Substitutions in a nanobody against a bacterial toxin

The target is a bacterial toxin, with this sequence: MPAKGGGVRLTPRAEADLEEIWLYSFKTWSLEQADRYHTALVEAFRDLASGRKSGRAAEVRAGMFKYPVGSHMLYYRIAETGLIVIRILHRRMDVGLHL

The starting binder is a nanobody (VHH), numbered sequentially rather than by an antibody scheme: QVQLVETGGGLVQPGGSLRLSCTASGFTISDYSMRWVRQAPGKGLEWLSGINSAGDRKTYADSVKGRFTISRDNAKNTLYLQMNSLQPDDTAVYFCAAMPTIPRFSYDGLKSPYYWGQGTQVTVSS

Backbone model:
């Protein structure tokens, strides 16, 4: 479902998540890997906002959706202003009680 | 034409200070998170510091925490790194980088999601 308003916004926590993922990738693998993975995450935001991709309902939160990218799960909502990225969590943490 | 240009490098004595600037042309940094990275002679890249687009969240590598301060002035389209208590092992080429935090890609993905400067040399020597 495409976002109304057509934009993408990240919460402050989602911005921090994205930065931490890039830094981890940079320190663990390489600049090239970090940039490539960051690009994949950002492309997913655009695809979800445009409706080219759709996530699934997150089972513990009404109105929240989830979509996998690599080792992470994007958690987001659709608002009148556009797509709002709430969190970007490692997929193994998705099994835990972070909700 | 899109570019990032670092200035303010140079030769400084141990214990000294320098302030690096990184000015963007052809785009505005207001939608970007910004980073400082350095490369010492014969070494790989080392991340030093990052700052979010709003400027209210700053992060530092342990090797520079307490000595270096990142800041930004979106109105001047410029990123800064204040470097204090410099030591010989801070000798490196210093680069700034801009990473988009909001997708601004064309549909086919042609535009670059990152901009990197060409670097400025910092040499700490007695």
């Amino acid at each position: 479902m495409p976002a109304k308003g057509g934009g993408v916004r990240l919460t402050p926590r989602a911005e921090a998540d994205l930065e931490e993922i890039w830094l981890y990738s940079f320190k663990t693998w390489s600049l090239e890997q970090a940039d490539r993975y960051h690009t994949a995450l950002v492309e997913a935001f655009r695809d979800l906002a445009s409706g080219r991709k759709s996530g699934r309902a997150a089972e513990v939160r009404a109105g929240m959706f989830k979509y996998p990218v690599g080792s992470h799960m994007l958690y987001y909502r659709i608002a009148e202003t556009g797509l709002i990225v709430i969190r970007i969590l490692h997929r193994r943490m998705d099994v835990g009680l972070h909700l | 034409q899109v570019q990032l240009v670092e200035t303010g490098g140079g030769l400084v004595q141990p214990g000294g200070s320098l302030r690096l600037s990184c000015t963007a042309s052809g785009f505005t940094i207001s939608d970007y998170s910004m980073r400082w990275v350095r490369q010492a002679p014969g070494k790989g890249l080392e991340w030093l510091s990052g700052i979010n687009s709003a400027g209210d969240r700053k992060t530092y590598a342990d090797s520079v925490k307490g000595r270096f301060t990142i800041s930004r002035d979106n109105a001047k389209n410029t990123l800064y790194l204040q470097m204090n208590s410099l030591q010989p092992d801070d000798t490196a080429v210093y680069f700034c980088a801009a990473m988009p935090t909001i997708p601004r890609f064309s549909y086919d993905g042609l535009k670059s999601p990152y901009y990197w400067g060409q670097g400025t040399q910092v040499t700490v020597s007695s």

None of these binders has been made or assayed; all structures and outcomes are computed predictions.

1. Problem: With T101K in the binder's CDR3, is predicted binding to the target tightened or loosened? Solution: Loosened, by the look of it. T101 only grazes target L10 and E15, and with lysine there the binder cannot be placed reliably. A positive charge near E15 might seem attractive, but the sparse contacts do not reveal why it fares poorly. The starting design stays.

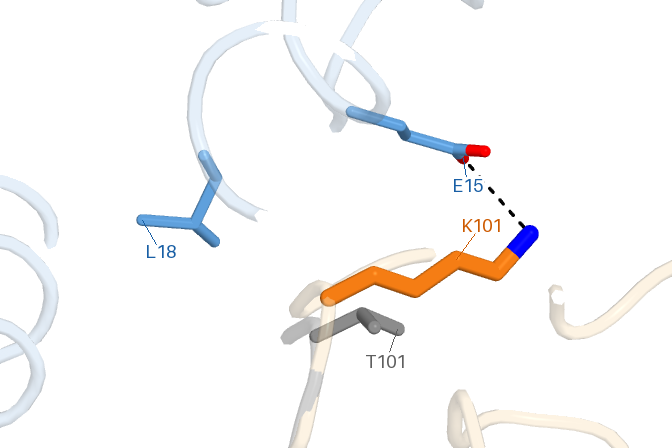
T101K near target E15 and L18, with the old side chain gray, the new one orange and target residues blue. In every panel, a dashed line is a polar contact in that particular model; only those that persist from model to model count as bonds in the text.

2. Problem: Say whether R35F in CDR1, together with G109T in CDR3, hurts or helps predicted binding. Solution: It hurts. Binder R35 lies against target W22, while G109 just brushes target R46. The variant has no dependable pose and is dropped. Arginine can stack favorably on tryptophan, so losing it may matter, but the two substitutions cannot be judged separately.

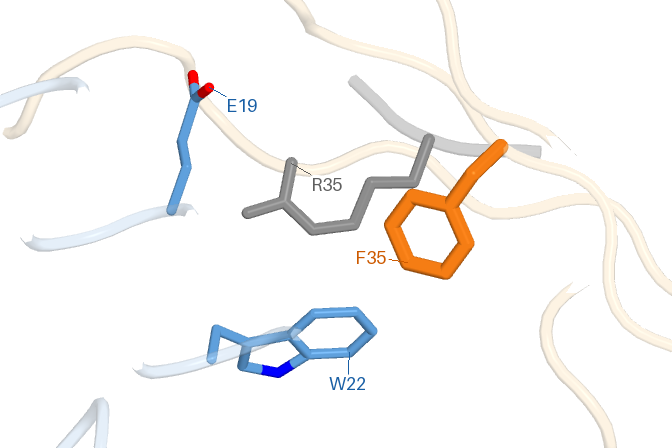
R35F beside target E19 and W22.

3. Problem: Which direction does modelled binding move with S53E and R57Y, both in CDR2? Solution: Sharply downward. Binder R57 rests on target A16 and forms a salt bridge with E19, and binder S53 lightly touches target E15. The variant's placement is uncertain, but removing a positive charge and adding a negative one plausibly suits this acidic helix badly. Neither substitution is kept.

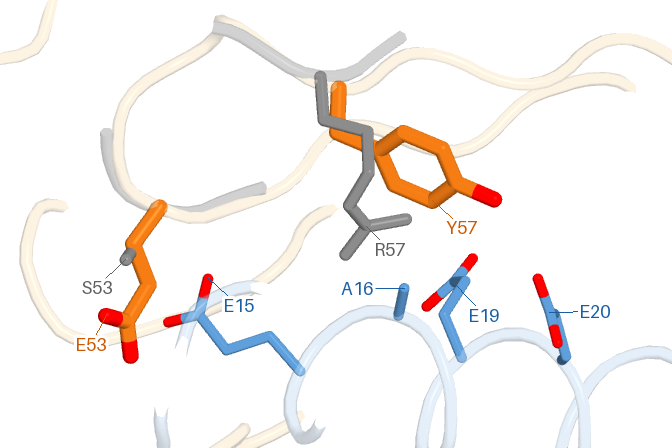
S53E and R57Y with target E15, A16, E19 and E20.

4. Problem: After R57N alone, is the binder expected to bind more or less avidly? Solution: Less avidly, it seems. The short, neutral asparagine keeps neither the packing on target A16 nor the salt bridge to E19, and binder L45 also leaves target L31. This suggests that arginine's reach and charge are useful in CDR2, and R57 stays.

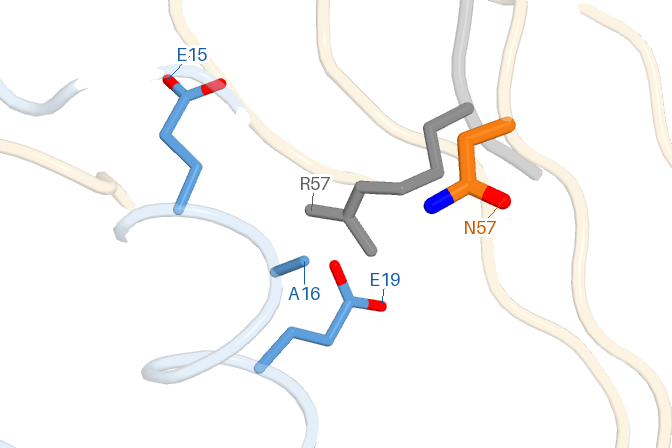
R57N facing target E15, A16 and E19.

5. Problem: Classify the predicted effect of G50S, in CDR2, on binding as increased, decreased or unchanged. Solution: Essentially unchanged. Glycine makes no lasting contact, whereas serine packs against target E19 and hydrogen-bonds to it, and binder N52 gains a hydrogen bond to target E15. The new bonds may only repay the cost of stripping water from polar groups. G50S is not carried forward.

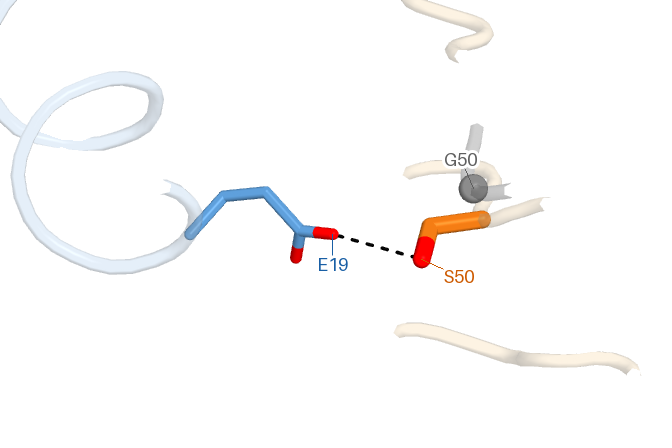
G50S next to target E19.

6. Problem: What happens to computed affinity when R35S in CDR1 and G109E in CDR3 are introduced? Solution: It falls steeply. Serine is probably too small to cover target W22 as arginine does. Glutamate might in principle pair with target R46, but no trustworthy pose emerges to show this or to apportion the loss. The pair is discarded.

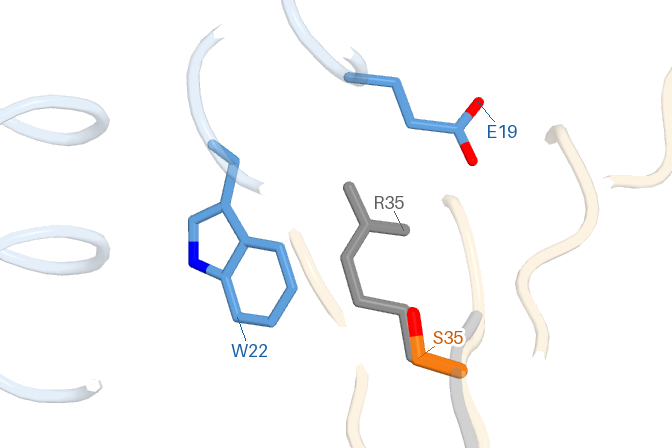
R35S near target E19 and W22, with the variant laid onto the earlier design's pose.

7. Problem: With Y107L in CDR3, is modelled binding tightened or loosened? Solution: Seemingly neither. Y107 has a backbone hydrogen bond with target R46, which leucine merely skims. Neither that bond nor the aromatic ring appears essential here. The starting design remains the best design so far.

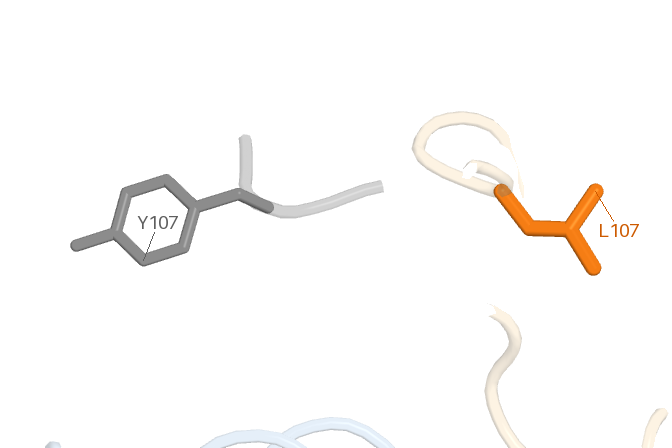
Y107L, with the old binder laid onto the new pose and no target residue close enough to draw.

8. Problem: Say whether R35L in CDR1, combined with I102A in CDR3, is predicted to hurt or help binding. Solution: It hurts. The substitutions replace the arginine on target W22 and shorten an isoleucine that only just reaches target V8. Either could cost packing, but the variant's pose is too uncertain to tell. Both are set aside.

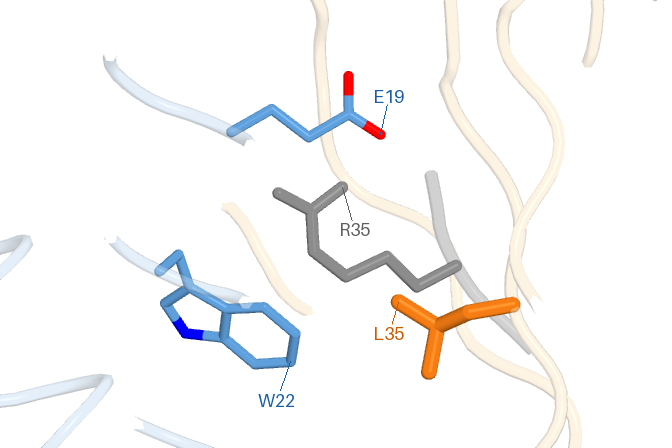
R35L alongside target E19 and W22.

9. Problem: Which direction does predicted binding move with R35I in CDR1 and Y114K in CDR3? Solution: Downward. Beforehand, binder R35 covers target W22, and binder Y114 packs against target D35 and H38 while hydrogen-bonding to the D35 backbone. Lysine could complement that aspartate, but without a reliable pose its contribution is unknown. The starting design is retained.

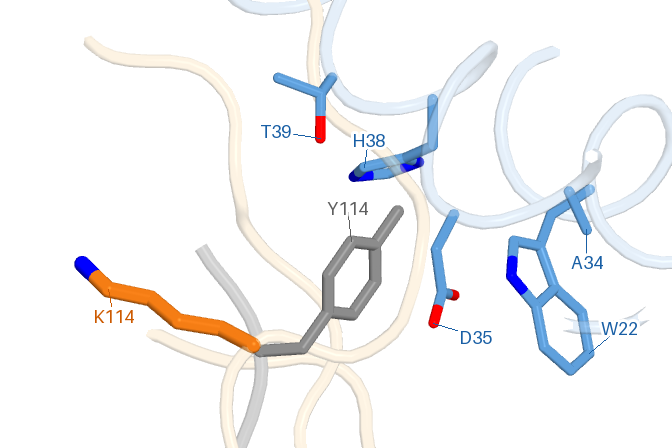
Y114K among target W22, D35, H38 and T39, with the variant laid onto the earlier design's pose.

10. Problem: After L110R and Y114R, both in CDR3, is the binder predicted to bind more or less avidly? Solution: Much more avidly, it seems. R114 gives up tyrosine's hydrogen bond and its contact with target H38, but still packs against target D35 and now forms a salt bridge with it. Position 110 has no persistent target contact before or after. Elsewhere in the loop, P103 settles against target R46, R104 makes a backbone hydrogen bond with it, and K111 meets target E43. Charge pairing and a better seated loop are plausible causes, though neither substitution is isolated. This variant becomes the best design so far.

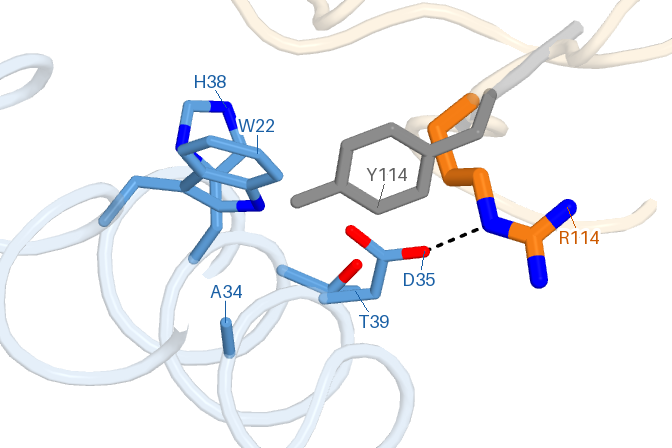
Y114R among target W22, D35, H38 and T39.

11. Problem: Classify computed binding after F105L, in CDR3, as increased, decreased or unchanged. Solution: Increased. Phenylalanine leans on target R46, while the smaller leucine hardly reaches it, so the contacts do not explain the gain. F105L joins L110R and Y114R in the best design so far.

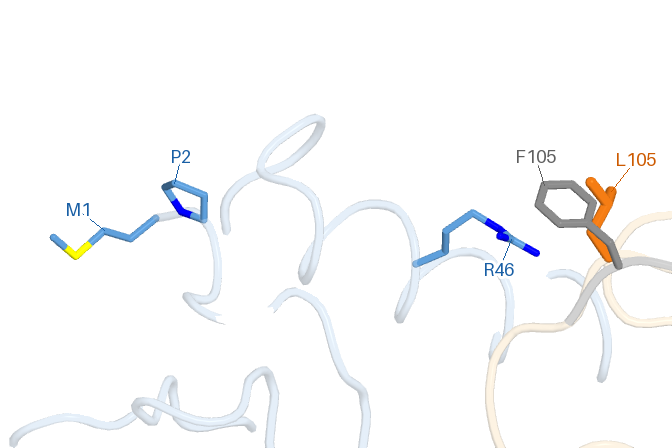
F105L with target M1, P2 and R46.

12. Problem: What happens to predicted affinity when P103F is introduced into CDR3? Solution: It drops a long way. Proline nestles against target V8, V42, F45 and R46. Phenylalanine trades R46 for L10 and makes a backbone-to-backbone hydrogen bond with V8, while binder L105 picks up target A49 and S50. However, binder P100 and S112 lose their hydrogen bonds to target H38 and E43, respectively, and binder I102 comes off target V8. The compact, rigid proline probably holds the loop in a shape that serves its neighbors. It stays.

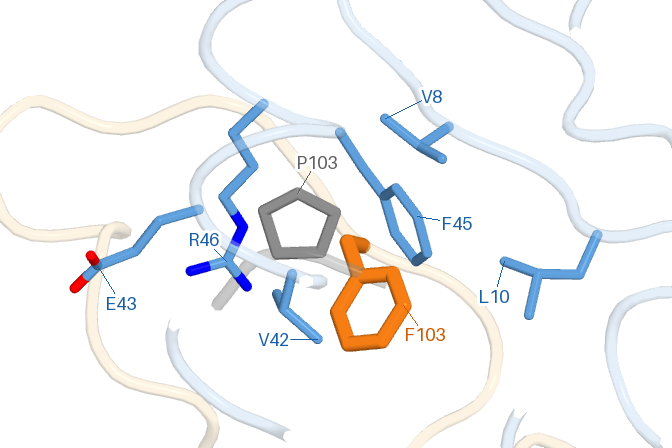
P103F amid target V8, L10, V42, F45 and R46.

13. Problem: With R35L in CDR1 and L105F in CDR3, is predicted binding tightened or loosened? Solution: Greatly loosened, by the look of it. The binder adopts a different pose, in which L35 scarcely meets target W22 and F105 has no stable contact. L105F undoes the gain of variant 11, but the loss here is larger than that gain, suggesting that R35L has a cost of its own. The variant is rejected.

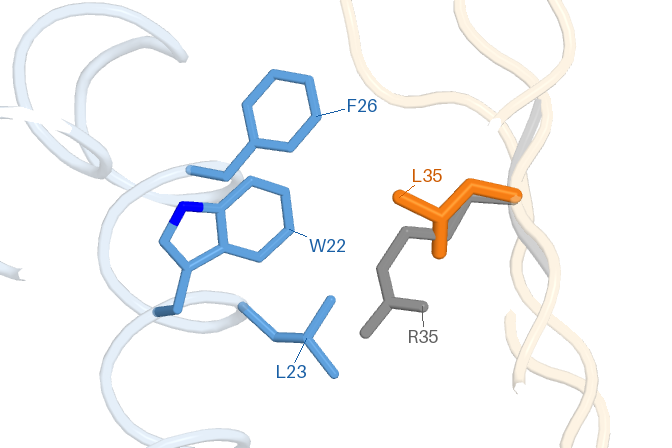
R35L near target W22, L23 and F26, with the old binder laid onto the new pose.

14. Problem: Say whether S112K, in CDR3, hurts or helps modelled binding. Solution: It hurts badly. Serine fits against target V42 and E43, hydrogen-bonds to E43 and has a backbone hydrogen bond with T39. Lysine manages only a glancing contact with target R46, and the pose shifts. Binder N52 gains a hydrogen bond to target E15 and binder I102 reaches target L10, but binder S53 and T59 lose their hydrogen bonds to target E15 and E19, and binder D56 approaches the like-charged E15. The site seems to need a small polar residue more than a positive charge, so S112 remains.

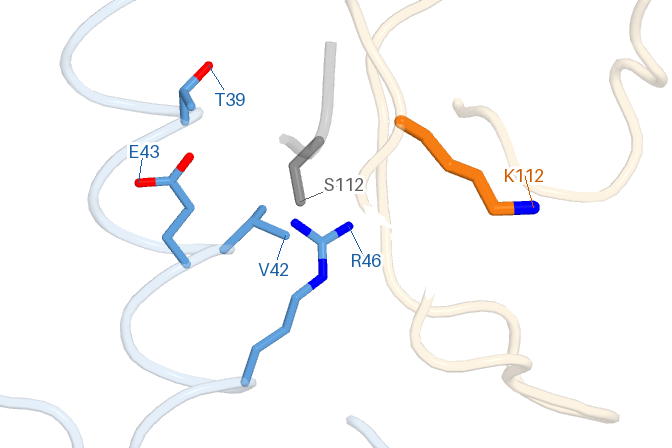
S112K beside target T39, V42, E43 and R46.

15. Problem: Which direction does computed binding move with M99L and R114I, both in CDR3? Solution: Upward. Leucine preserves methionine's packing on target W22 and H38. Isoleucine gives up the salt bridge to target D35 but packs against both D35 and H38. In addition, binder R35 now lies against target E19, and framework W116 hydrogen-bonds to target D35. Branched nonpolar side chains may fit this surface more snugly while W116 gives the aspartate a polar partner. The credit belongs to the pair, and both enter the best design so far.

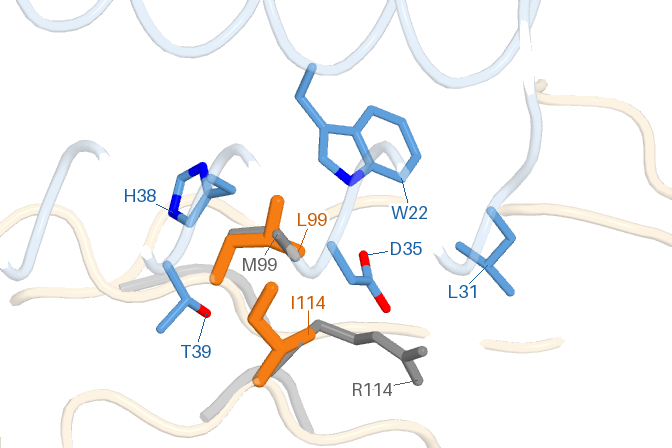
M99L and R114I with target W22, L31, D35, H38 and T39.

16. Problem: After R35M in CDR1 and P100I in CDR3, is the binder expected to bind more or less avidly? Solution: Far less avidly, it seems. Methionine keeps contact with target W22 but not E19, and I100 retains the backbone hydrogen bond with target H38. The pose shifts, bringing binder P113 onto target H38 and binder I114 onto target W22. Meanwhile, framework L45 and W47 part from target L31 and W22, and binder R57 loses a salt bridge to target E20. The loss of arginine's charge, proline's rigidity or both may unseat the binder. Neither substitution is adopted.

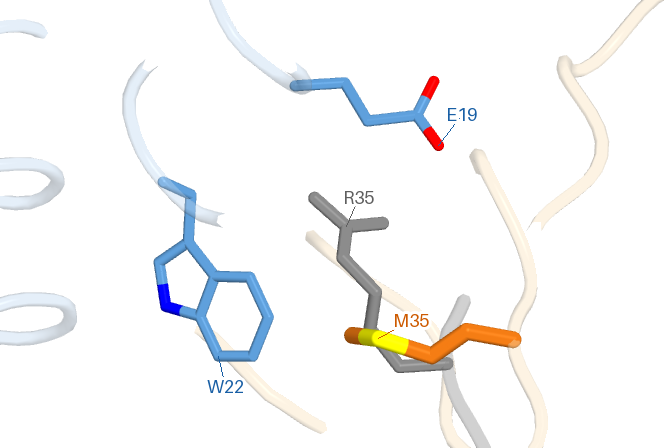
R35M next to target E19 and W22.

The best design overall is variant 15, which differs from the start by M99L, F105L, L110R and Y114I. Its interface is modelled with confidence, and its predicted binding is far better than that of the starting design.

Its sequence is: QVQLVETGGGLVQPGGSLRLSCTASGFTISDYSMRWVRQAPGKGLEWLSGINSAGDRKTYADSVKGRFTISRDNAKNTLYLQMNSLQPDDTAVYFCAALPTIPRLSYDGRKSPIYWGQGTQVTVSS

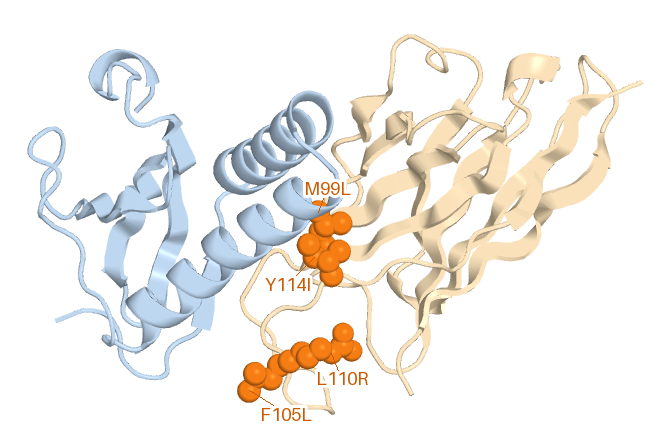
The whole final complex, with the target pale blue, the binder pale orange and the side chains that differ from the start as orange spheres.

Against this target, the predictions favor positive and polar binder residues facing the acidic helix: R57 pairs with target E19 and E20, while S53 and T59 hydrogen-bond to target E15 and E19. Arginine also appears preferred at binder position 35, against target E19 and W22. Every variant replacing it fares worse, although each carries a second substitution. The binder's large hydrophobic framework residues L45, W47 and W116 cover target W22, L23, F26 and L31.

In CDR3, the predictions favor a compact proline at 103 against target V8, V42, F45 and R46, and a small hydrogen-bonding serine at 112 beside target E43. They also favor leucine over phenylalanine at 105, and the nonpolar pair L99 and I114 around target W22, D35 and H38. Binder R110 is carried along without a demonstrated role of its own.

The predictions argue against removing R57, making CDR2 more acidic, placing bulky side chains at 103 or 112, or replacing R35 and P100 together. A new local contact does not by itself improve modelled binding, especially when contacts elsewhere in the interface are lost.